Engineer: The target is a nuclear transport factor 2 family protein from Actinomycetes.

Target sequence: MITVDNTLAERIRSLFAAVDNRDTAALAELFDDNITFRFGSADPIDGKEAVLSTSEAFLGSLAGIRHEIENLWQVDTDRVVVTMTVHYDRTDGGKVSLPCVNTFRIRDNHITEYQIYMDVNPVFA

Starting minibinder: SRRRVIRAVVRFFRQQFPPAYEVLRKKVDEVKAANPGKDLSDDELVDKVLDALSPEEKKTVSPGGKFPRLFLKYLVND

Structure prediction before any mutation:
């Protein structure tokens, strides 16, 4: 059984706070320059600038987002799994809450791998 | 490079939002074809694209939300 490293847990909580606040500078501090990002079935996106740019463009389609963390499990020395409910505010006033899982690899206090497992389609129905 | 970043963003949205992508791709091409030789800024191109969308097209590109201007800035440069 791996005990959760509080430093890793704080980095991951900082990630979700940065996303919720649309804080690109904070995201840039958390991401490794060579980060690999995957969302659902989409092809991987490589490189910090590309991942940040994609995140900004996606978040700009929403009036708001808030991550409600349910579980944070450290499953290896450098790997974390997070389960959550994500609360979306649509620009038309609609609200949608969806289950989501994120997986991470963290090395040298930077996120090097980031995968999001969810069906986001209800947000845009 | 900047070109690689643009391609990554556009590819992501094409994969995640195909109907919205197709509407916007077509409209961008039409606006550019209608303004040959003009040195329009990204914001001017985006504004022209948004202004040219029909009510039905707007629903496709923003079903329950606002499609982001930032994505369009990548698309006009793709």
């Amino acid at each position: 059984m791996i005990t959760v490293d509080n430093t890793l847990a704080e980095r991951i909580r900082s990630l979700f706070a940065a996303v919720d606040n649309r804080d690109t500078a904070a995201l840039a501090e958390l991401f490794d320059d060579n980060i690999t990002f995957r969302f659902g079935s989409a092809d991987p996106i490589d490189g910090k600038e590309a991942v940040l740019s994609t995140s900004e463009a996606f978040l700009g389609s929403l009036a708001g987002i808030r991550h409600e963390i349910e579980n944070l499990w450290q499953v290896d020395t450098d790997r974390v799994v997070v389960t959550m409910t994500v609360h979306y505010d649509r620009t038309d006033g609609g609200k949608v809450s969806l289950p989501c899982v994120n997986t991470f690899r963290i090395r040298d206090n930077h996120i090097t791998e980031y995968q999001i497992y969810m069906d986001v389609n209800p947000v845009f129905a | 490079s900047r070109r690689r970043v643009i391609r990554a963003v556009v590819r992501f949205f094409r994969q995640q939002f195909p109907p919205a992508y197709e509407v916007l791709r077509k409209k961008v091409d039409e606006v550019k074809a209608a303004n040959p030789g003009k040195d329009l800024s990204d914001d001017e191109l985006v504004d022209k694209v948004l202004d040219a969308l029909s009510p039905e097209e707007k629903k496709t590109v923003s079903p329950g939300g606002k499609f982001p201007r930032l994505f369009l800035k990548y698309l006009v440069n793709d």

Analyst: All structures and outcomes here are computed predictions, not measurements, and real binding may differ.

Engineer: The first trial makes Pro63→Ala and Phe71→Ile in the binder. The loop proline rests against target Phe124, while Phe71, in helix 5, grazes target Ala57. Would this be a step backward?

Analyst: Yes, predicted binding worsens sharply, so the starting sequence remains the working design. The variant cannot be placed reliably on the target, leaving no contacts to show which substitution is responsible.

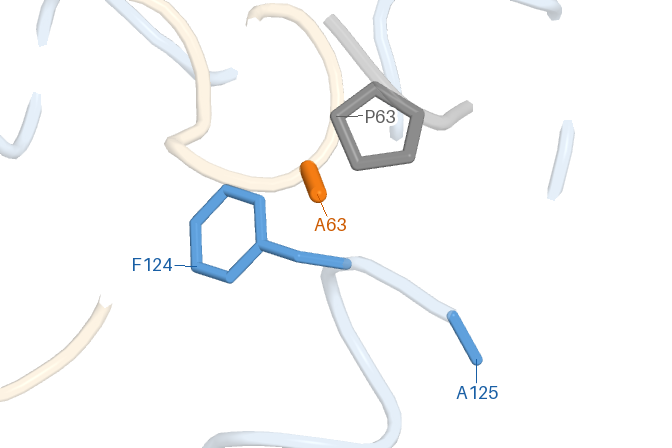
Pro63→Ala overlaid on the earlier pose near target Phe124 and Ala125, with the old side chain gray, the new one orange and target residues blue. These views use one predicted model apiece and draw its polar contacts as dashes; the text goes by what most predictions agree on, which may be fewer bonds.

Engineer: Binder Lys66, in a loop, hydrogen-bonds through its backbone to target Thr91. How does Lys66→Met affect the favourability of binding?

Analyst: It goes up greatly in the prediction, and Met66 joins the working design. The methionine lies against target Ser61 and Phe124. Binder Gly64 gains a backbone-to-backbone hydrogen bond with target Phe124, as does binder Phe67 with target Ser61, though binder Phe13 and Pro68 lose contacts. A flexible, nonpolar side chain probably suits the aromatic surface and helps seat the loop.

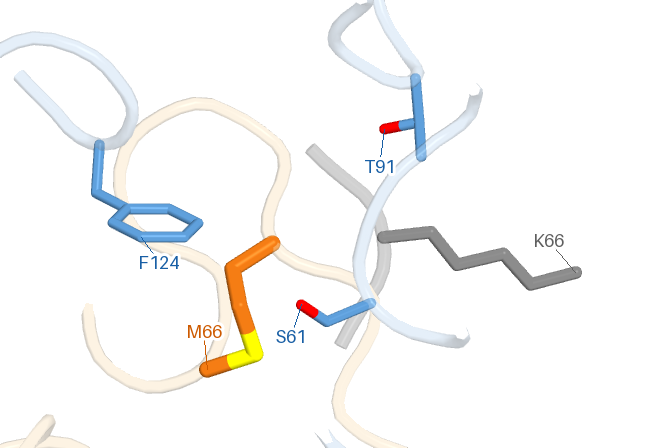
Lys66→Met with target Ser61, Thr91 and Phe124.

Engineer: Gln16, in binder helix 1, touches target Phe39. Would Gln16→Trp count as affinity maturation?

Analyst: No, predicted affinity stays about flat, and Gln16 is kept. Tryptophan reaches target Phe39, Gly40, Ala42 and Val120, but binder Phe12 loses target Ala42 and binder Phe17 loses target Phe58. The gains and losses may cancel.

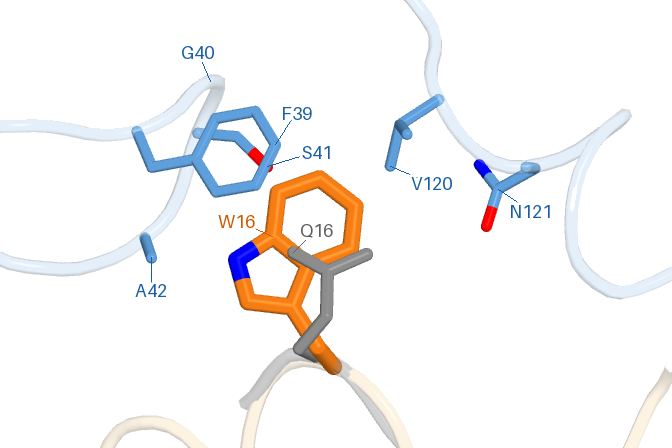
Gln16→Trp with target Phe39, Gly40, Ala42 and Val120.

Engineer: Binder Pro63 now only brushes target Phe124, and Leu70, in helix 5, lies against target Glu56 and Ala57. Is Pro63→Ser with Leu70→Gln harmful or helpful?

Analyst: Very harmful, the prediction suggests, so neither is kept. Ser63 meets target Phe124, and Gln70 meets target Ala57 and Gly60. Binder Phe67 even gains contacts, so the contacts don't explain the drop. Losing proline's rigidity might matter, but that is not isolated.

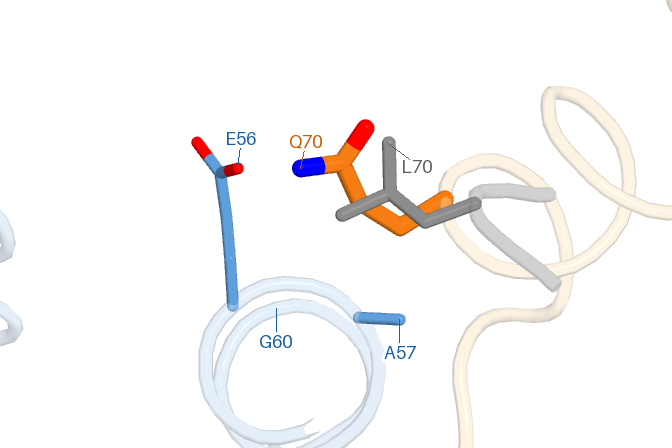
Leu70→Gln with target Glu56, Ala57 and Gly60.

Engineer: Phe12, in binder helix 1, nestles among target Phe39, Ala42, Ile45, Thr54 and Phe58. Binder Met66 touches target Ser61 and Phe124. Does Phe12→Met with Met66→Val gain affinity?

Analyst: No, it greatly reduces predicted affinity and is discarded. No dependable binding arrangement emerges. Removing the ring may underfill a hydrophobic patch, and valine may lack methionine's reach, but their effects can't be separated.

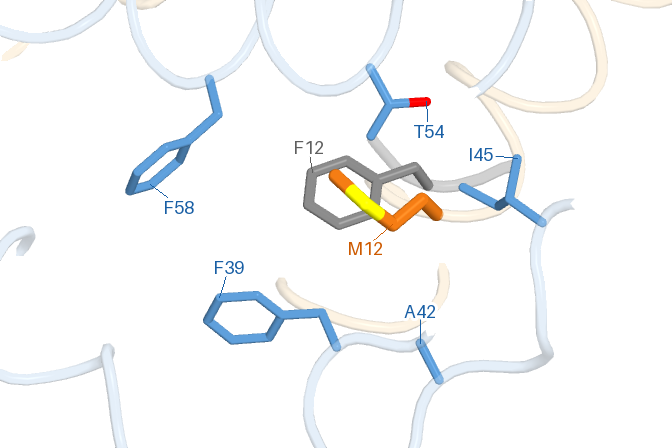
Phe12→Met with target Phe39, Ala42, Ile45, Thr54 and Phe58.

Engineer: In the working design, Phe71 leans on target Ala57 and Phe58. Where does the Phe71→Leu variant land by comparison?

Analyst: Far below it in the prediction, so Phe71 stays. Leucine only skims target Ala57. Binder Phe12 loses target Phe58, and the loop loses its backbone bonds to target Phe124 and Ser61. The ring seems to brace neighbouring parts of the interface in a way leucine cannot.

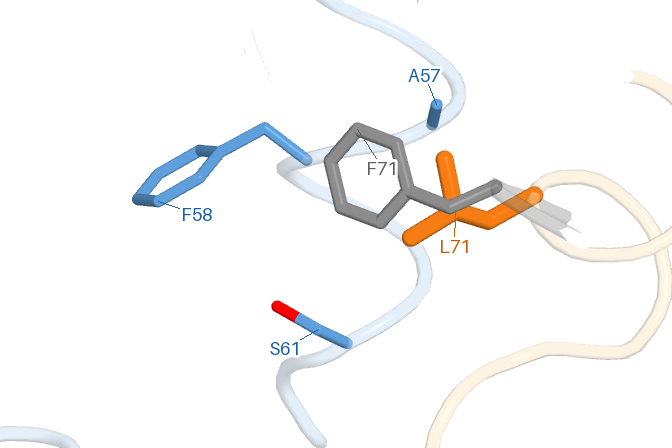
Phe71→Leu with target Ala57, Phe58 and Ser61.

Engineer: Val9, in binder helix 1, sits against target Ser53 and Thr54, and the backbone of binder Gly64 hydrogen-bonds to target Arg90 and Phe124. Would Val9→Gln with Gly64→Phe be a step backward?

Analyst: Yes, modelled binding worsens severely, and both are dropped. The binder's placement becomes uncertain. Glutamine may be too long and polar for valine's spot, or the loop may need a backbone shape that glycine adopts more easily.

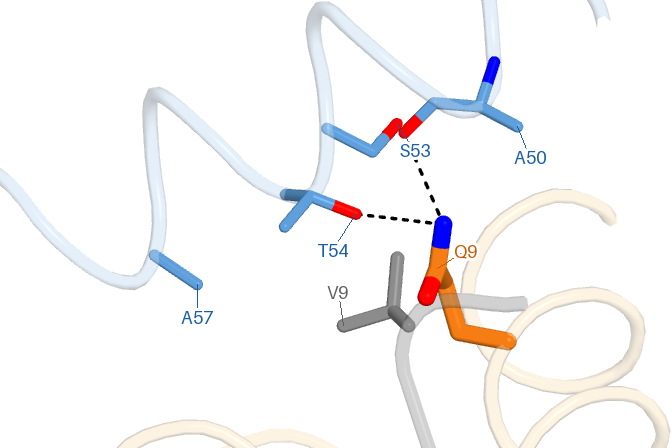
Val9→Gln with target Ala50, Ser53, Thr54 and Ala57.

Engineer: Binder Phe17, just past helix 1, bridges target Phe58 and Phe124. What does Phe17→Ile do to the favourability of binding?

Analyst: It is predicted to fall steeply, so Phe17 remains. Isoleucine retains target Phe124 but not Phe58, and contacts shift around binder Met66. The smaller, branched side chain probably cannot span both rings.

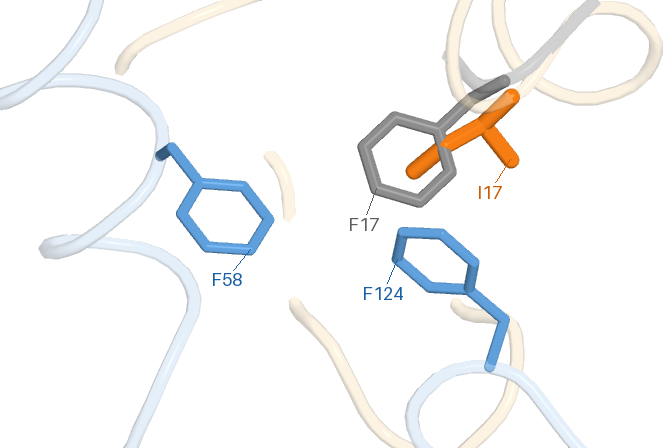
Phe17→Ile with target Phe58 and Phe124.

Engineer: Binder Phe67 touches target Ser61 and shares a backbone hydrogen bond with it, while binder Leu70 contacts target Glu56 and Ala57. Would Phe67→Ser with Leu70→Gly mature affinity?

Analyst: Yes, predicted affinity improves, and both join Met66 in the working design. Ser67 preserves both interactions with target Ser61, whereas Gly70 hardly reaches target Ala57. No new contact explains the gain, and neither substitution can be credited alone. Position 67 apparently needs no ring to hold its backbone bond.

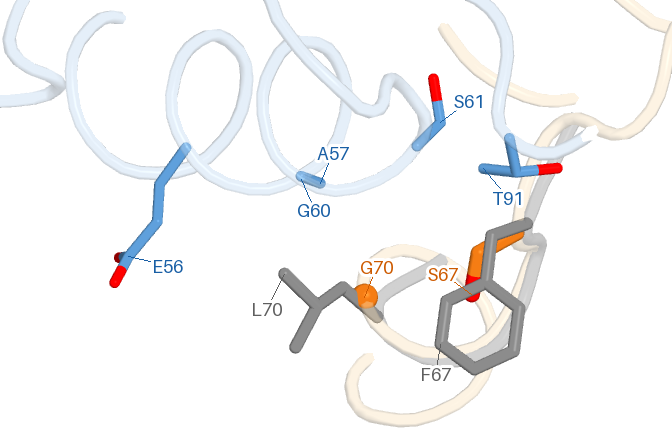
Phe67→Ser and Leu70→Gly with target Glu56, Ala57, Gly60, Ser61 and Thr91.

Engineer: Arg11, in binder helix 1, forms a salt bridge with target Asp43, and binder Ser67 has that bond to target Ser61. Is Arg11→Tyr with Ser67→Tyr harmful or helpful?

Analyst: Strongly harmful, by the prediction, and neither is adopted. Tyr11 hydrogen-bonds to target Asp43, but the salt bridge goes, as does a hydrogen bond from binder Gln15 to that aspartate. Tyr67 touches target Ser61 without the backbone bond. Either site could account for the decline.

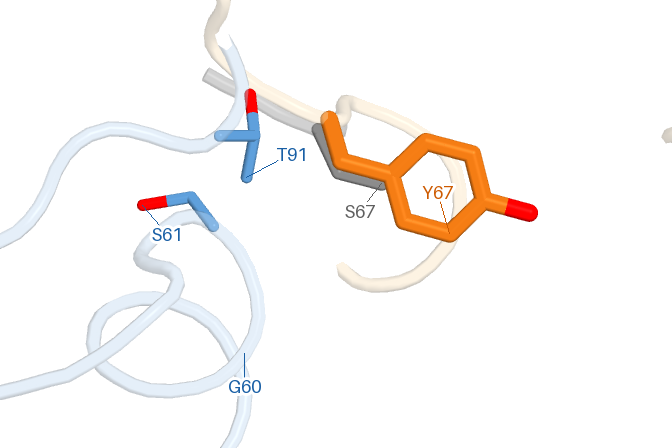
Ser67→Tyr with target Gly60, Ser61 and Thr91.

Engineer: In binder helix 5, Phe71 covers target Ala57 and Phe58, and Tyr74 touches and hydrogen-bonds to target Ser53. Is Phe71→Ile with Tyr74→Leu a gain-of-affinity change?

Analyst: No, expected affinity drops sharply, and the working design stands. There is no trustworthy pose to inspect. Losing the ring at 71 is a plausible cause, given Phe71→Leu, though position 74 may contribute.

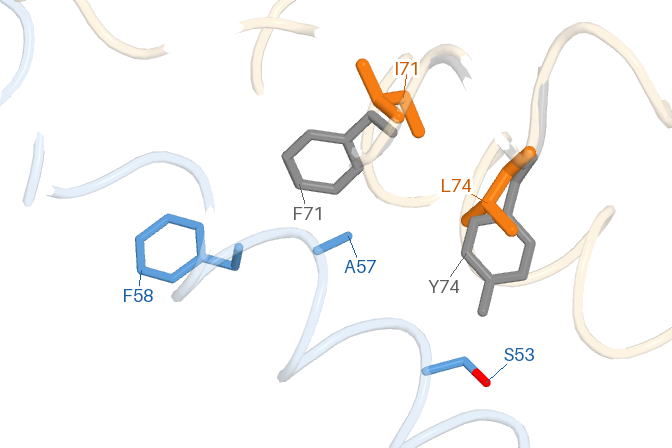
Phe71→Ile and Tyr74→Leu overlaid on the earlier pose, with target Ser53, Ala57 and Phe58.

Engineer: Binder Gln16 meets target Phe39, and binder Met66 meets target Ser61 and Phe124. Where does Gln16→Met with Met66→Gln land relative to the working design?

Analyst: Far below it in predicted binding, so both are set aside. Met16 still touches target Phe39. Gln66 keeps target Ser61 and makes a backbone bond to target Thr91, but leaves Phe124, and binder Gly64 loses its hydrogen bonds to the target. That suggests position 66 needs a nonpolar side chain, although this trial doesn't isolate it.

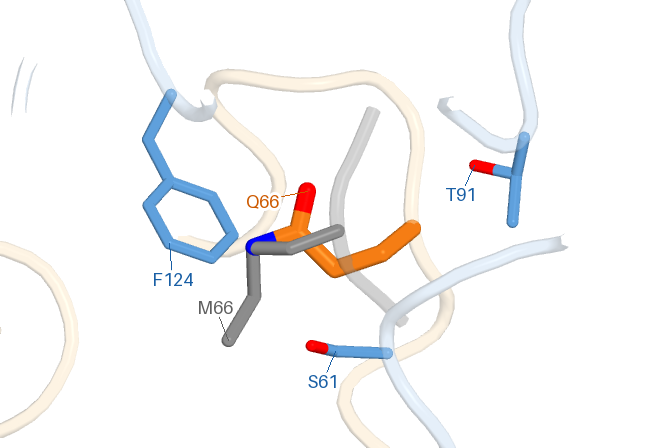
Met66→Gln with target Ser61, Thr91 and Phe124.

Engineer: Binder Gly70 grazes target Ala57, and binder Tyr74 hydrogen-bonds to target Ser53. Would Gly70→Leu with Tyr74→Lys be a step backward?

Analyst: No, the prediction is more like standing still, and the working design is unchanged. Leu70 regains target Glu56 and Ala57, while Lys74 loses the hydrogen bond and scarcely reaches target Ser53. The changes may offset each other, or both may matter little.

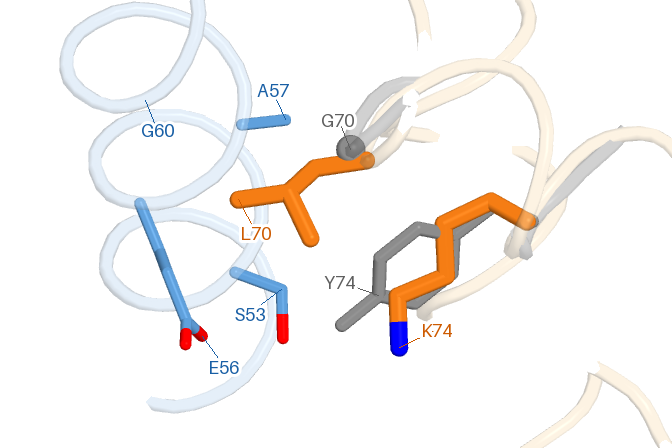
Gly70→Leu and Tyr74→Lys with target Ser53, Glu56, Ala57 and Gly60.

Engineer: Binder Phe12 fills the patch around target Phe39 and Phe58, with binder Tyr74 still on target Ser53. Would Phe12→Ile with Tyr74→Asn be affinity-maturing?

Analyst: No, it erodes predicted affinity and isn't carried forward. Ile12 holds only target Ile45 and Thr54, and Asn74 makes no lasting contact. Binder Gln15, Gln16 and Phe17 also lose contacts, so a poorer fit along helix 1 may be part of the cost.

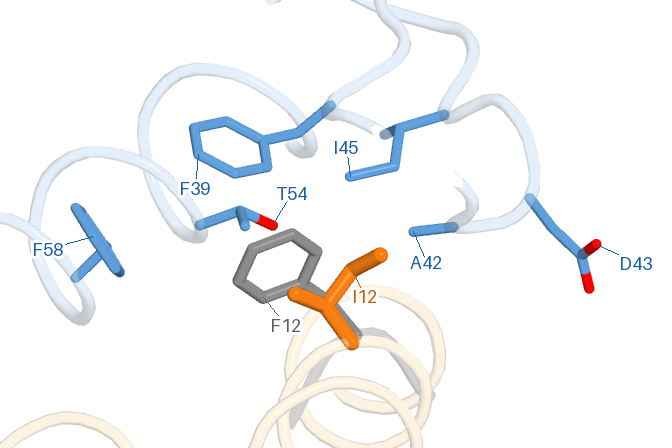
Phe12→Ile with target Phe39, Ala42, Ile45, Thr54 and Phe58.

Engineer: Binder Arg11 pairs its charge with target Asp43. Is Arg11→His harmful or helpful?

Analyst: Neither, going by the prediction, so Arg11 stays. Histidine touches and hydrogen-bonds to target Asp43, while binder Gln15 loses a bond to it. The salt bridge thus seems dispensable, which casts more suspicion on Ser67→Tyr in the double-tyrosine trial.

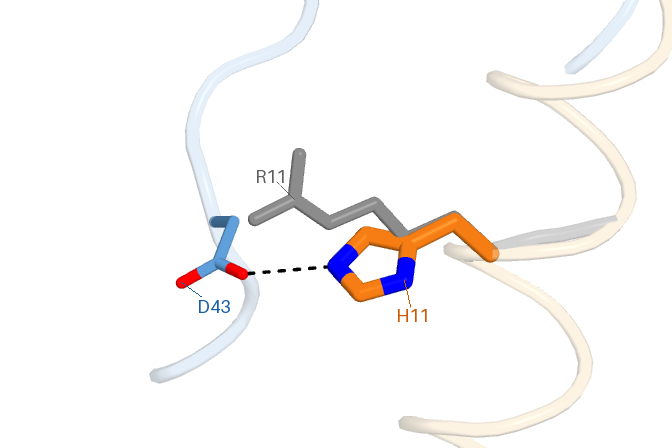
Arg11→His with target Asp43.

Engineer: Binder Phe71 rests on target Ala57 and Phe58. Is Phe71→Asn a gain-of-affinity substitution?

Analyst: No, it reduces computed affinity, and Phe71 is retained. Like leucine, asparagine only brushes target Ala57 and misses Phe58. Since polar and nonpolar replacements both fall short, the ring's size and shape probably matter.

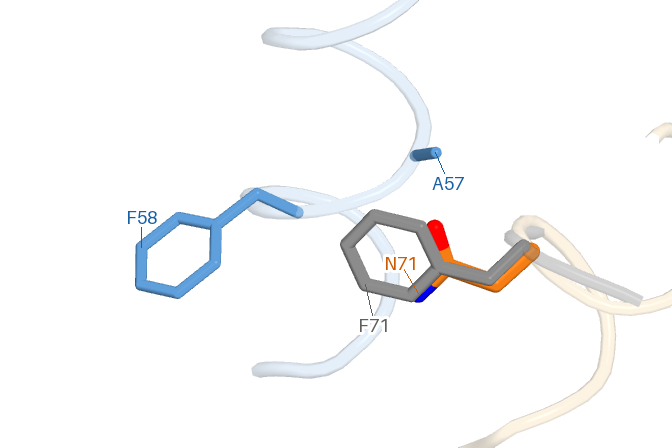
Phe71→Asn with target Ala57 and Phe58.

Engineer: Binder Phe17 spans target Phe58 and Phe124, and binder Ser67 bonds to the backbone of target Ser61. Where does Phe17→Gly with Ser67→Phe land?

Analyst: Far below the working design, as modelled, so neither is kept. The binder sits differently, with Gly17 making no stable contact and Phe67 just grazing target Ser41. Losing the aromatic bridge is a likely contributor, especially as earlier working designs accommodate Phe67, but the effects are entangled.

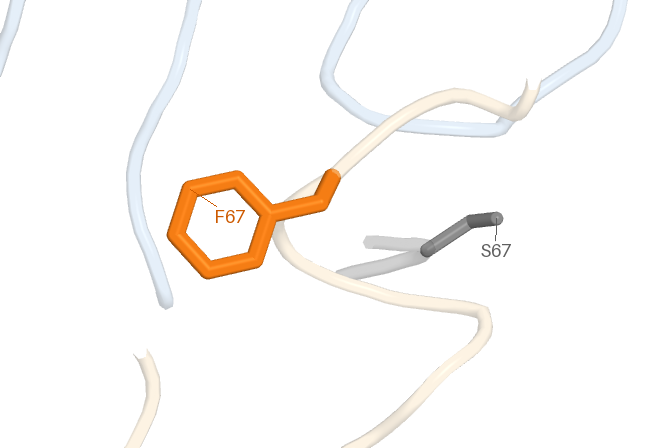
Ser67→Phe with the old binder overlaid on the new pose and no target residue near enough to draw.

Engineer: Binder Phe12 contacts target Phe39, Ala42, Ile45, Thr54 and Phe58, and binder Ser67 holds target Ser61. Would Phe12→Tyr with Ser67→Pro be a step backward?

Analyst: Yes, predicted binding worsens greatly, and both are rejected. Tyr12 keeps the patch except target Phe58, and Pro67 has no consistent contact. Binder Gly64 loses its bond to target Phe124, and new hydrogen bonds from helix 5 apparently don't compensate. Proline lacks a backbone NH and may distort the loop, while tyrosine's hydroxyl may suit the nonpolar patch poorly.

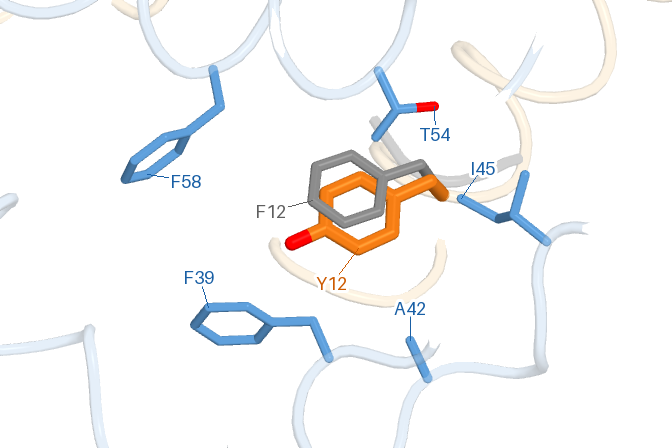
Phe12→Tyr with target Phe39, Ala42, Ile45, Thr54 and Phe58.

Engineer: Which design comes out best overall?

Analyst: The one carrying Lys66→Met, Phe67→Ser and Leu70→Gly. It is predicted to bind far better than the start, with a confidently modelled interface.

Final sequence: SRRRVIRAVVRFFRQQFPPAYEVLRKKVDEVKAANPGKDLSDDELVDKVLDALSPEEKKTVSPGGMSPRGFLKYLVND

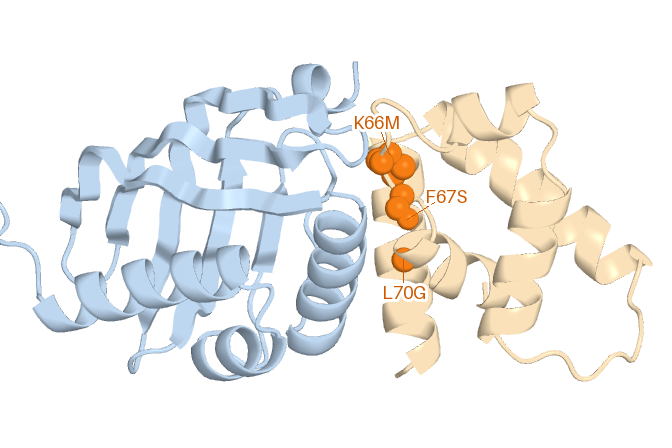
The final complex, with the target pale blue, the binder pale orange and side chains that differ from the start as orange spheres.

Engineer: What does this target want from a binder?

Analyst: The predictions favour phenylalanine at binder positions 12, 17 and 71, covering the hydrophobic surface around target Phe39, Phe58 and Phe124. Single substitutions support 17 and 71, while the case for 12 rests on contacts and paired changes.

They also favour methionine at 66, the clearest individual gain, within a loop whose backbone bonds to target Ser61, Arg90, Thr91 and Phe124. Binder Gly64 and Ser67 suit that loop, though serine's benefit appears only together with Gly70. Binder positions 11 and 16 tolerate histidine and tryptophan respectively, without gain, and 70 and 74 allow some joint variation.

The predictions argue against shrinking the three phenylalanines. More tentatively, they disfavour replacing binder Val9, Pro63 or Gly64, putting a short or polar residue at 66, or placing tyrosine or proline at 67. Added contacts seem to count for little unless the aromatic contacts and the loop's backbone bonds survive.